Designing a minibinder against a Corynebacterium N-acetyltransferase

A histidine, whose ring can both make hydrogen bonds and lie against other side chains, sits on a strand in the middle of this binding site. The target is an N-acetyltransferase from Corynebacterium, possibly a single domain of it, and the binder is a helical protein of 79 residues. All structures and binding effects here are computed and would need testing at the bench.

Target sequence: MITQETNRFVITDDGHRAGHTDYRDHNGERLFFHTEIGPEFGGRGLAGRLVEGALEQTDLPVVAICPFVRGWLEKNDHTHTWRTPTPADITWLQKELSR

Starting binder: DDEEFFEALASLARSPYYSSLWEKAIVFWFLFRESGRKEYARELARILREGLARGEPDVREIYEEARPDLERYFRENDQ

Here is the predicted structure of the unmutated complex.
Amino acid sequence: MITQETNRFVITDDGHRAGHTDYRDHNGERLFFHTEIGPEFGGRGLAGRLVEGALEQTDLPVVAICPFVRGWLEKNDHTHTWRTPTPADITWLQKELSR
Amino acid sequence: DDEEFFEALASLARSPYYSSLWEKAIVFWFLFRESGRKEYARELARILREGLARGEPDVREIYEEARPDLERYFRENDQ
Repeated sequence: MITQETNRFVITDDGHRAGHTDYRDHNGERLFFHTEIGPEFGGRGLAGRLVEGALEQTDLPVVAICPFVRGWLEKNDHTHTWRTPTPADITWLQKELSR
Repeated sequence: DDEEFFEALASLARSPYYSSLWEKAIVFWFLFRESGRKEYARELARILREGLARGEPDVREIYEEARPDLERYFRENDQ
């Protein structure tokens, strides 16, 4: 059960918010930079399901700043348009987050 | 260059926005694998020790997978 909120996708497990993956959209690309699973929900494969569902609901090219998201894209069959980040992507993101 | 990227990602992972030991471990393990740099391995080891102390199962999983690389690295470069 993966729902979209402002700037994040949330996974709910058995009625409880178990984690989220955060993004910012910039110049027509979606920059995924932070993935969190609550420690009490660990060991259930939820992070992979979260990323898969978030990408399925994403219509923009993906910039995989978060290494977990990058790893998922590298290991799994998919048709998403994506790229690895540059230092400029991370610099922009850090400024965006500090506003 | 790759060095600029590694430093930028490390800086992001150290920021207050990253509160999850699990994600920090993933980032510094990635940085260690890509760079071979001792400072990333030391940071990973610190994060793993903290997560194991808290009993976090996803951190334990990372520790088990990364342990052989970390033990070999520190053994070869200790003392």

The binder's first helix lies against the target's Pro85, Pro87 and Ile90. The following loop meets the target strand carrying Phe33, His34, Thr35 and Glu36, and the second helix spans from that strand to the target's Pro67, Phe68 and Arg70. Binder residues 56 to 58 reach the target's Pro39, Gly42 and Gly43. Each trial changes the reference, the best design so far, which is initially the starting binder.

The bottom line on E23K/D58Y, trial 1, is far poorer predicted binding. Glu23, on the binder's second helix, hydrogen-bonds to the target's His34 and Thr35 backbone, while binder Asp58, on the fourth helix, bonds to the backbone of target Gly43. The variant has no reliable placement. Lysine cannot accept hydrogen bonds as glutamate does, and tyrosine may crowd the glycine loop, so either change could be responsible.

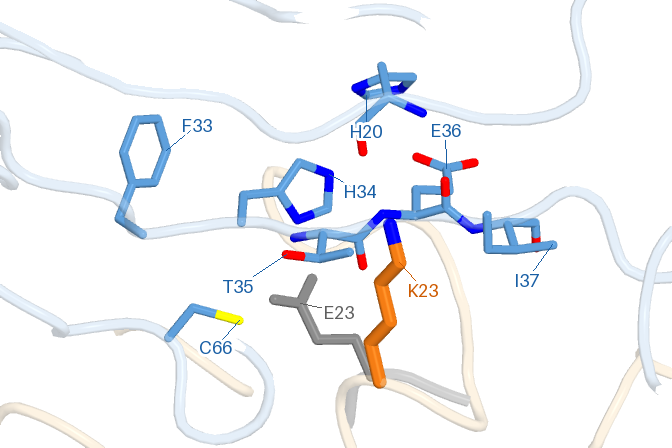
E23K, with the variant laid onto the earlier design's pose, shows the old side chain in gray, the new one in orange and target residues including His34, Thr35 and Glu36 in blue. The close-ups each come from a single predicted structure, whose polar contacts are dashed; some don't hold up in repeat predictions, and the text doesn't count them.

Once D1T/F30L is introduced in trial 2, the predicted interaction weakens. The binder's Asp1 only grazes target Pro87, whereas its Phe30, on the second helix, rests against target Pro67 and Arg70. No dependable bound structure emerges, but the lost ring seems the likelier cause, since aromatic faces suit both proline and arginine.

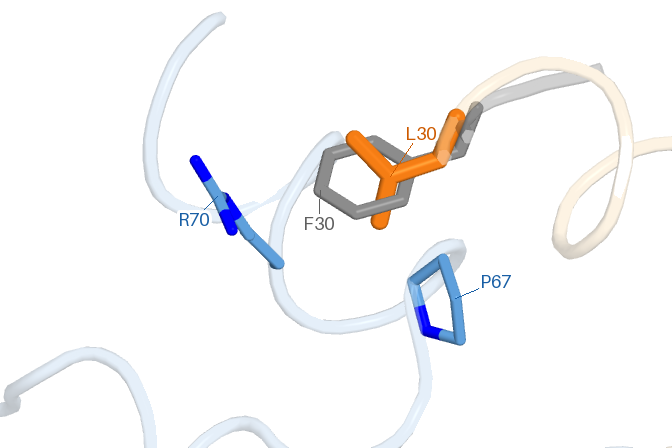
F30L is shown with the target's Pro67 and Arg70.

Against the reference, E23L/E56Q in trial 3 likely ties on binding. Binder Leu23 still touches the target's His34 and Thr35 without glutamate's hydrogen bonds, and binder Gln56 only brushes target Pro39. Binder Tyr17 trades its contact with target Phe33 and His34 for bonds to the backbone of Leu97 and Ser98. The glutamate's bonds thus appear dispensable, although this rearrangement may compensate.

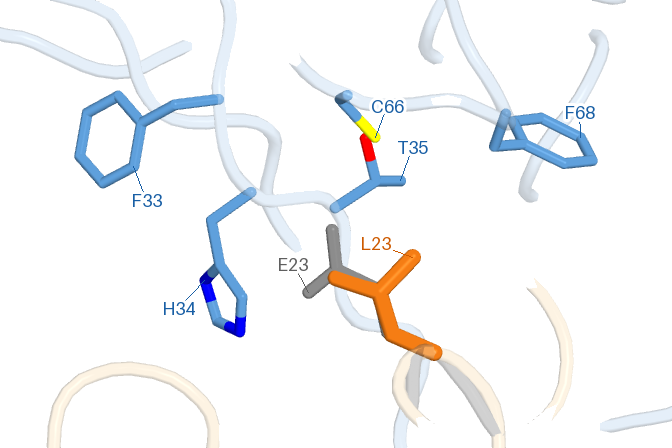
E23L is shown with the target's Phe33, His34 and Thr35.

For F30W/E56K, trial 4, the verdict is poorer modelled binding. Binder Trp30 keeps the target's Pro67 but loses Arg70, and Lys56, in a binder loop, gives up steady contact with target Pro39. A larger ring does not reproduce phenylalanine's fit here, though either loss could explain the result.

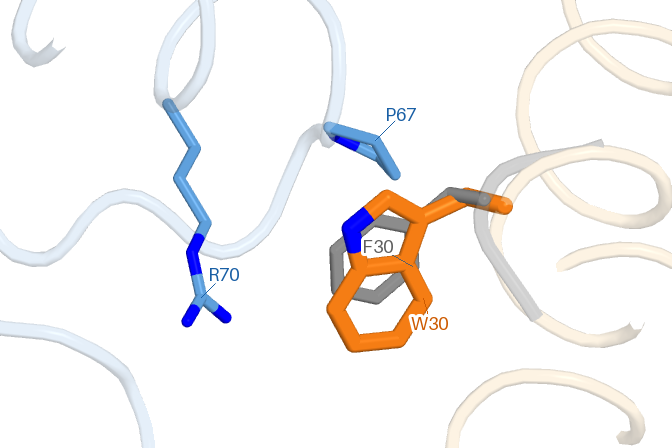
F30W is shown with the target's Pro67 and Arg70.

With S20T in trial 5, the predicted interaction persists essentially unaltered. This binder loop residue lies against the target's Glu36 before and after, and binder Tyr18 picks up contact with target His34. Threonine keeps the hydroxyl, and there seems to be room for its extra methyl group.

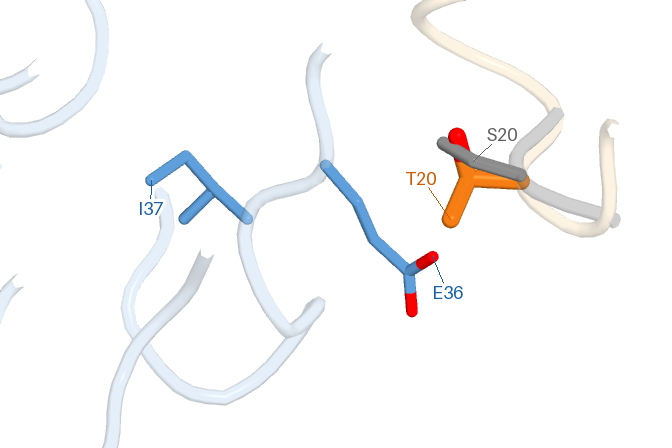
S20T is shown with the target's Glu36 and Ile37.

Against the reference, F30L alone in trial 6 likely loses on binding. Binder Leu30 holds on to the target's Pro67 but no longer reaches Arg70. This isolates one change from trial 2 and suggests that being hydrophobic is insufficient here: phenylalanine's flat ring probably serves by spanning both target residues.

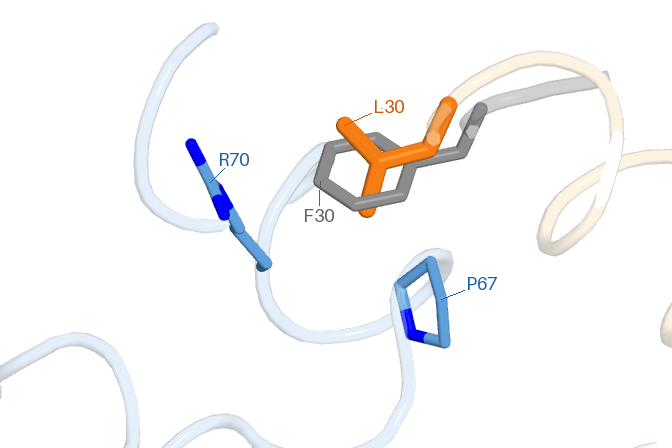
F30L is shown beside the target's Pro67 and Arg70.

The bottom line on F5R/S20V, trial 7, is poorer predicted binding. Phe5, on the binder's first helix, nestles among the target's Pro85, Pro87 and Ile90, a nonpolar patch that would offer arginine's charge little. Valine also removes the binder's hydroxyl beside target Glu36. The variant's position is uncertain, and the two effects cannot be separated.

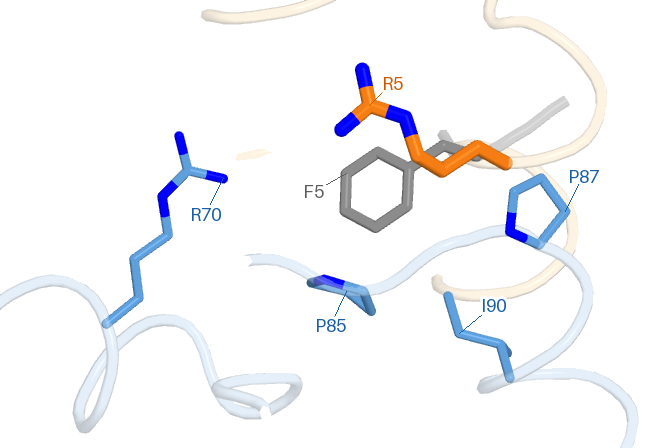
F5R is shown with the target's Arg70, Pro85, Pro87 and Ile90.

Once S11A is made in trial 8, the computed interaction stays about the same. Ser11, on the binder's first helix, hydrogen-bonds to the target's Gln94, which alanine merely skims. That bond may be worth little because water can satisfy both partners.

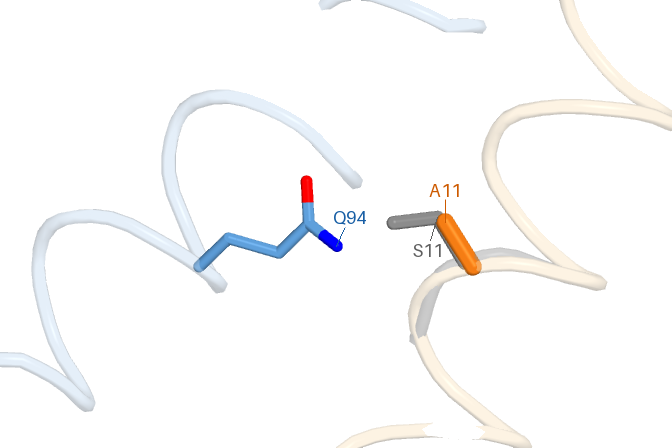
S11A is shown with the target's Gln94.

Against the reference, Y17F/F30K in trial 9 likely loses on binding by a wide margin. Tyr17, in the binder's loop, hydrogen-bonds to the target's Asp22 and leans on Phe33, His34 and Leu97. Phenylalanine lacks its hydroxyl, while binder Lys30 would put a positive charge beside target Arg70. No convincing complex forms in the model, and since position 30 is already sensitive, this says little about the hydroxyl.

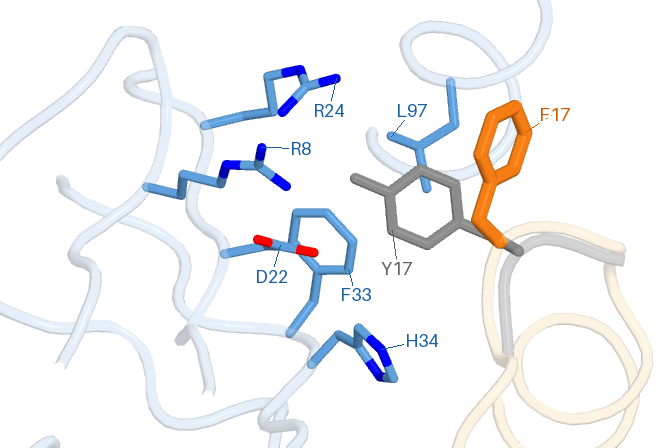
Y17F is shown with the target's Asp22, Phe33, His34 and Leu97.

For Y17R/F30N, trial 10, the bottom line is far poorer predicted binding, again without a settled placement. Binder Arg17 would bring charge to the target's Phe33 and Leu97, and the short, polar Asn30 seems ill suited to covering target Pro67 and Arg70. Either or both could matter.

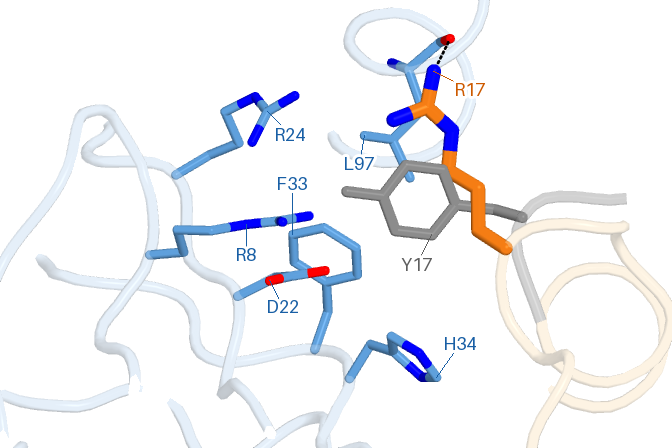
Y17R is shown with the target's Asp22, Phe33, His34 and Leu97.

Once I26V/V27A is introduced in trial 11, the predicted interaction strengthens. Both changes shorten side chains on the binder's second helix. Val26 retains isoleucine's contact with the target's Pro67 and Phe68, while Ala27 largely withdraws from Pro67. Binder Leu9 shifts from target Ile90 to Pro67, and binder Tyr18 gains target His34. Less bulk may let the helices settle better around the proline, though neither change is tested alone. This design becomes the reference.

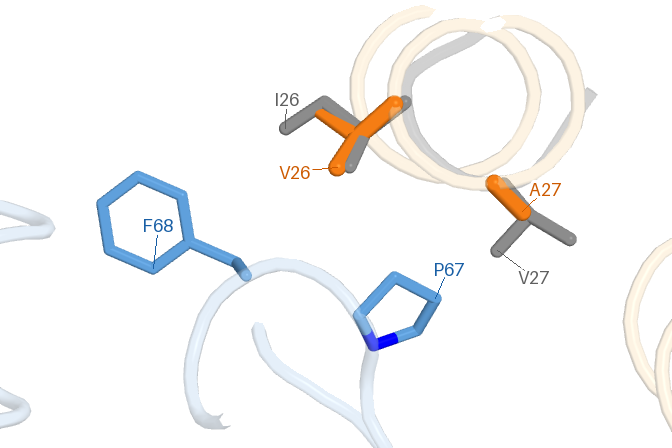
I26V/V27A is shown with the target's Pro67 and Phe68.

Against this reference, E4T/E23R in trial 12 likely loses heavily on binding. Glu4, on the binder's first helix, touches the target's Pro87, and binder Glu23 bonds to target His34 and Thr35. The variant finds no trustworthy position. Taken with lysine's result and the tolerated leucine, this suggests that position 23 dislikes long, positive side chains, although each came with another change.

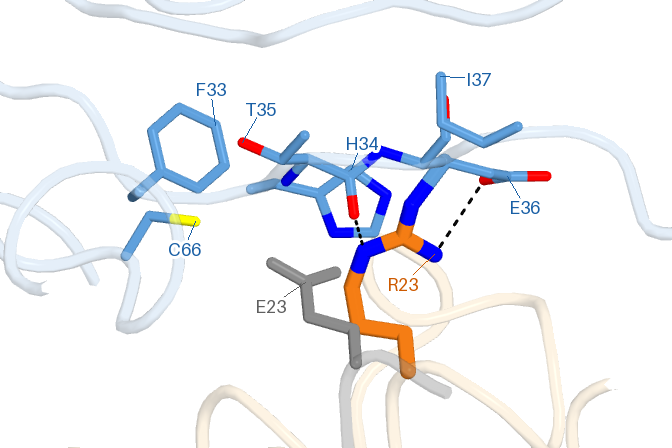
E23R is shown with the target's His34, Thr35 and Glu36.

The bottom line on Y17V, trial 13, is improved predicted binding. In the current reference, binder Tyr17 touches the target's Leu97 and makes a backbone hydrogen bond to His34, but no longer bonds to Asp22. Valine keeps what remains and adds close contact with target Phe33 and His34, although binder Ser11 loses its bond to target Gln94. A compact nonpolar side chain apparently fits better against this strand. The change is carried forward.

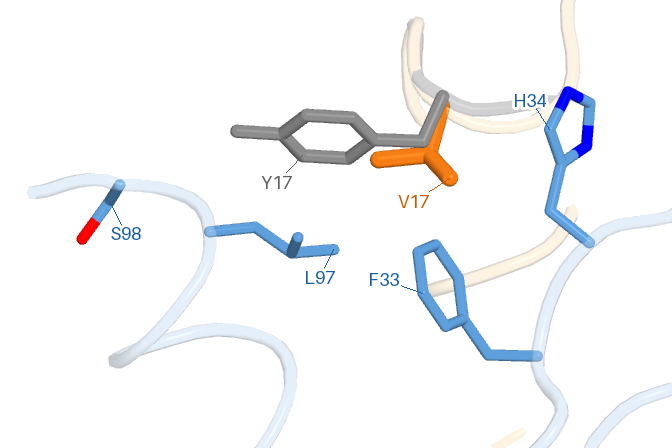
Y17V is shown with the target's Phe33, His34 and Leu97.

With S20F in trial 14, the modelled interaction weakens sharply. Binder Ser20 by now makes only glancing contact with the target's Glu36, yet replacing it leaves no credible bound arrangement. Since threonine was tolerated, the bulky ring probably crowds the strand or distorts the binder's loop.

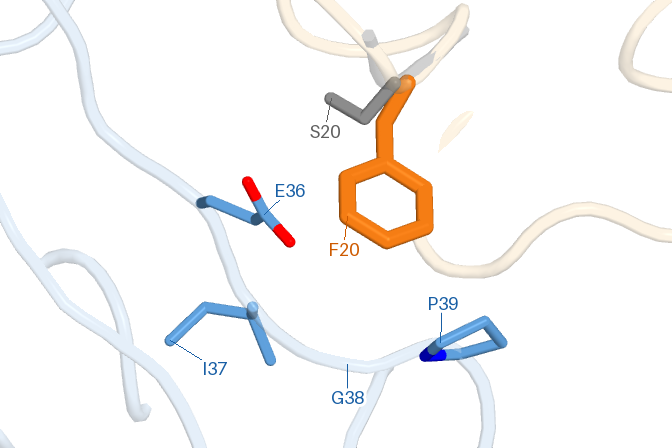
S20F is shown with the target's Glu36, Ile37, Gly38 and Pro39.

Against the reference, A8K/E23S in trial 15 likely wins on binding. On the binder's first helix, Ala8 touches only target Ile90, whereas lysine lays its hydrocarbon stem along Pro87 and Ile90 and hydrogen-bonds to Thr91. Binder Ser23 keeps a bond to target His34 but lets go of Thr35. Nearby, binder Tyr18 and Trp22 gain contact with target Phe33 and Glu36 respectively, while binder Val17 loses His34. Lysine's reach and serine's smaller size may each help, and both enter the reference.

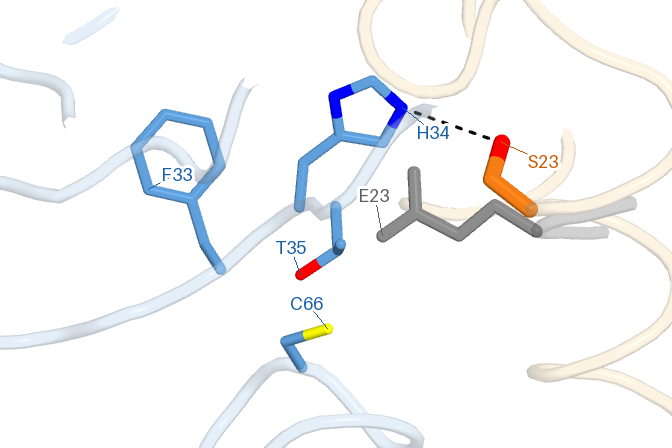
E23S is shown with the target's Phe33, His34 and Thr35.

For S19P, trial 16, the upshot is predicted binding about unaffected. Ser19, in the binder's loop, hydrogen-bonds to the target's Glu36, whereas proline rests against His34 and Glu36. Binder Ser20 takes over bonding to Glu36, and Val17 regains its backbone bond to His34 as Ser23 loses its own. These exchanges seem to cancel, and the reference stands.

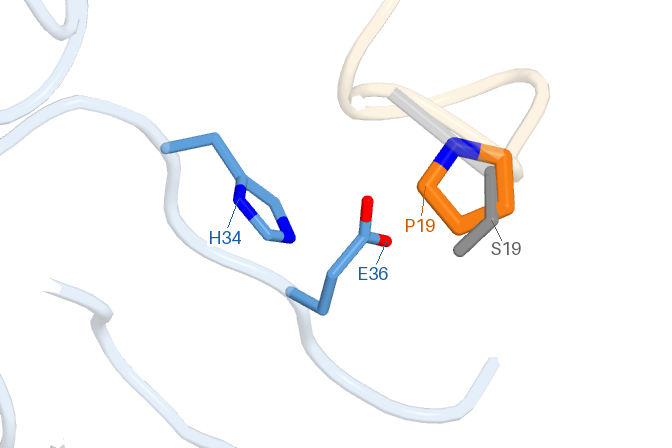
S19P is shown with the target's His34 and Glu36.

The best design is that of trial 15, which carries A8K/Y17V/E23S/I26V/V27A. It is predicted to bind far better than the starting binder, with a confidently modelled interface.

Final binder: DDEEFFEKLASLARSPVYSSLWSKAVAFWFLFRESGRKEYARELARILREGLARGEPDVREIYEEARPDLERYFRENDQ

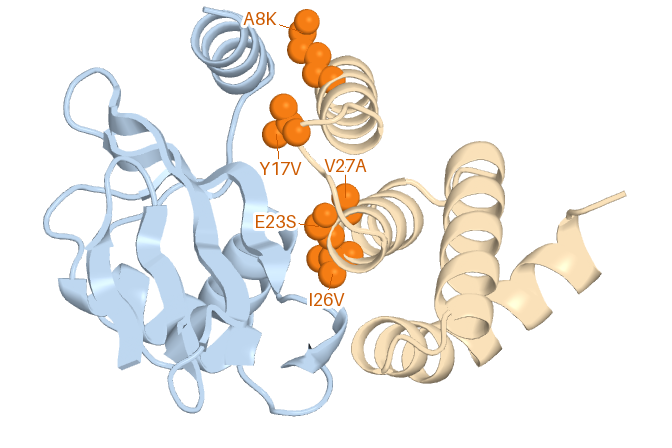
The whole final complex is shown with the target in pale blue, the binder in pale orange and side chains that differ from the start as orange spheres.

For this target, the predictions favor phenylalanine at binder position 30, spanning the target's Pro67 and Arg70, and the smaller pair Val26 and Ala27 beside it. Along the target's strand they favor compact, nonpolar Val17 against Phe33 and Leu97, and serine or threonine at position 20 beside Glu36. Ser23, bonded to target His34, is favored together with Lys8, which reaches target Thr91. The modelled interface also rests on binder Phe5 and Leu12 around target Ile90, Tyr18 and Trp22 along the strand, and Pro57 and Asp58 at the glycine loop, though none of these is changed alone. Binder positions 11 and 19 tolerate alanine and proline. The predictions argue most clearly against replacing Phe30 or putting a bulky ring at position 20, and more tentatively against positive charge at positions 5 and 23.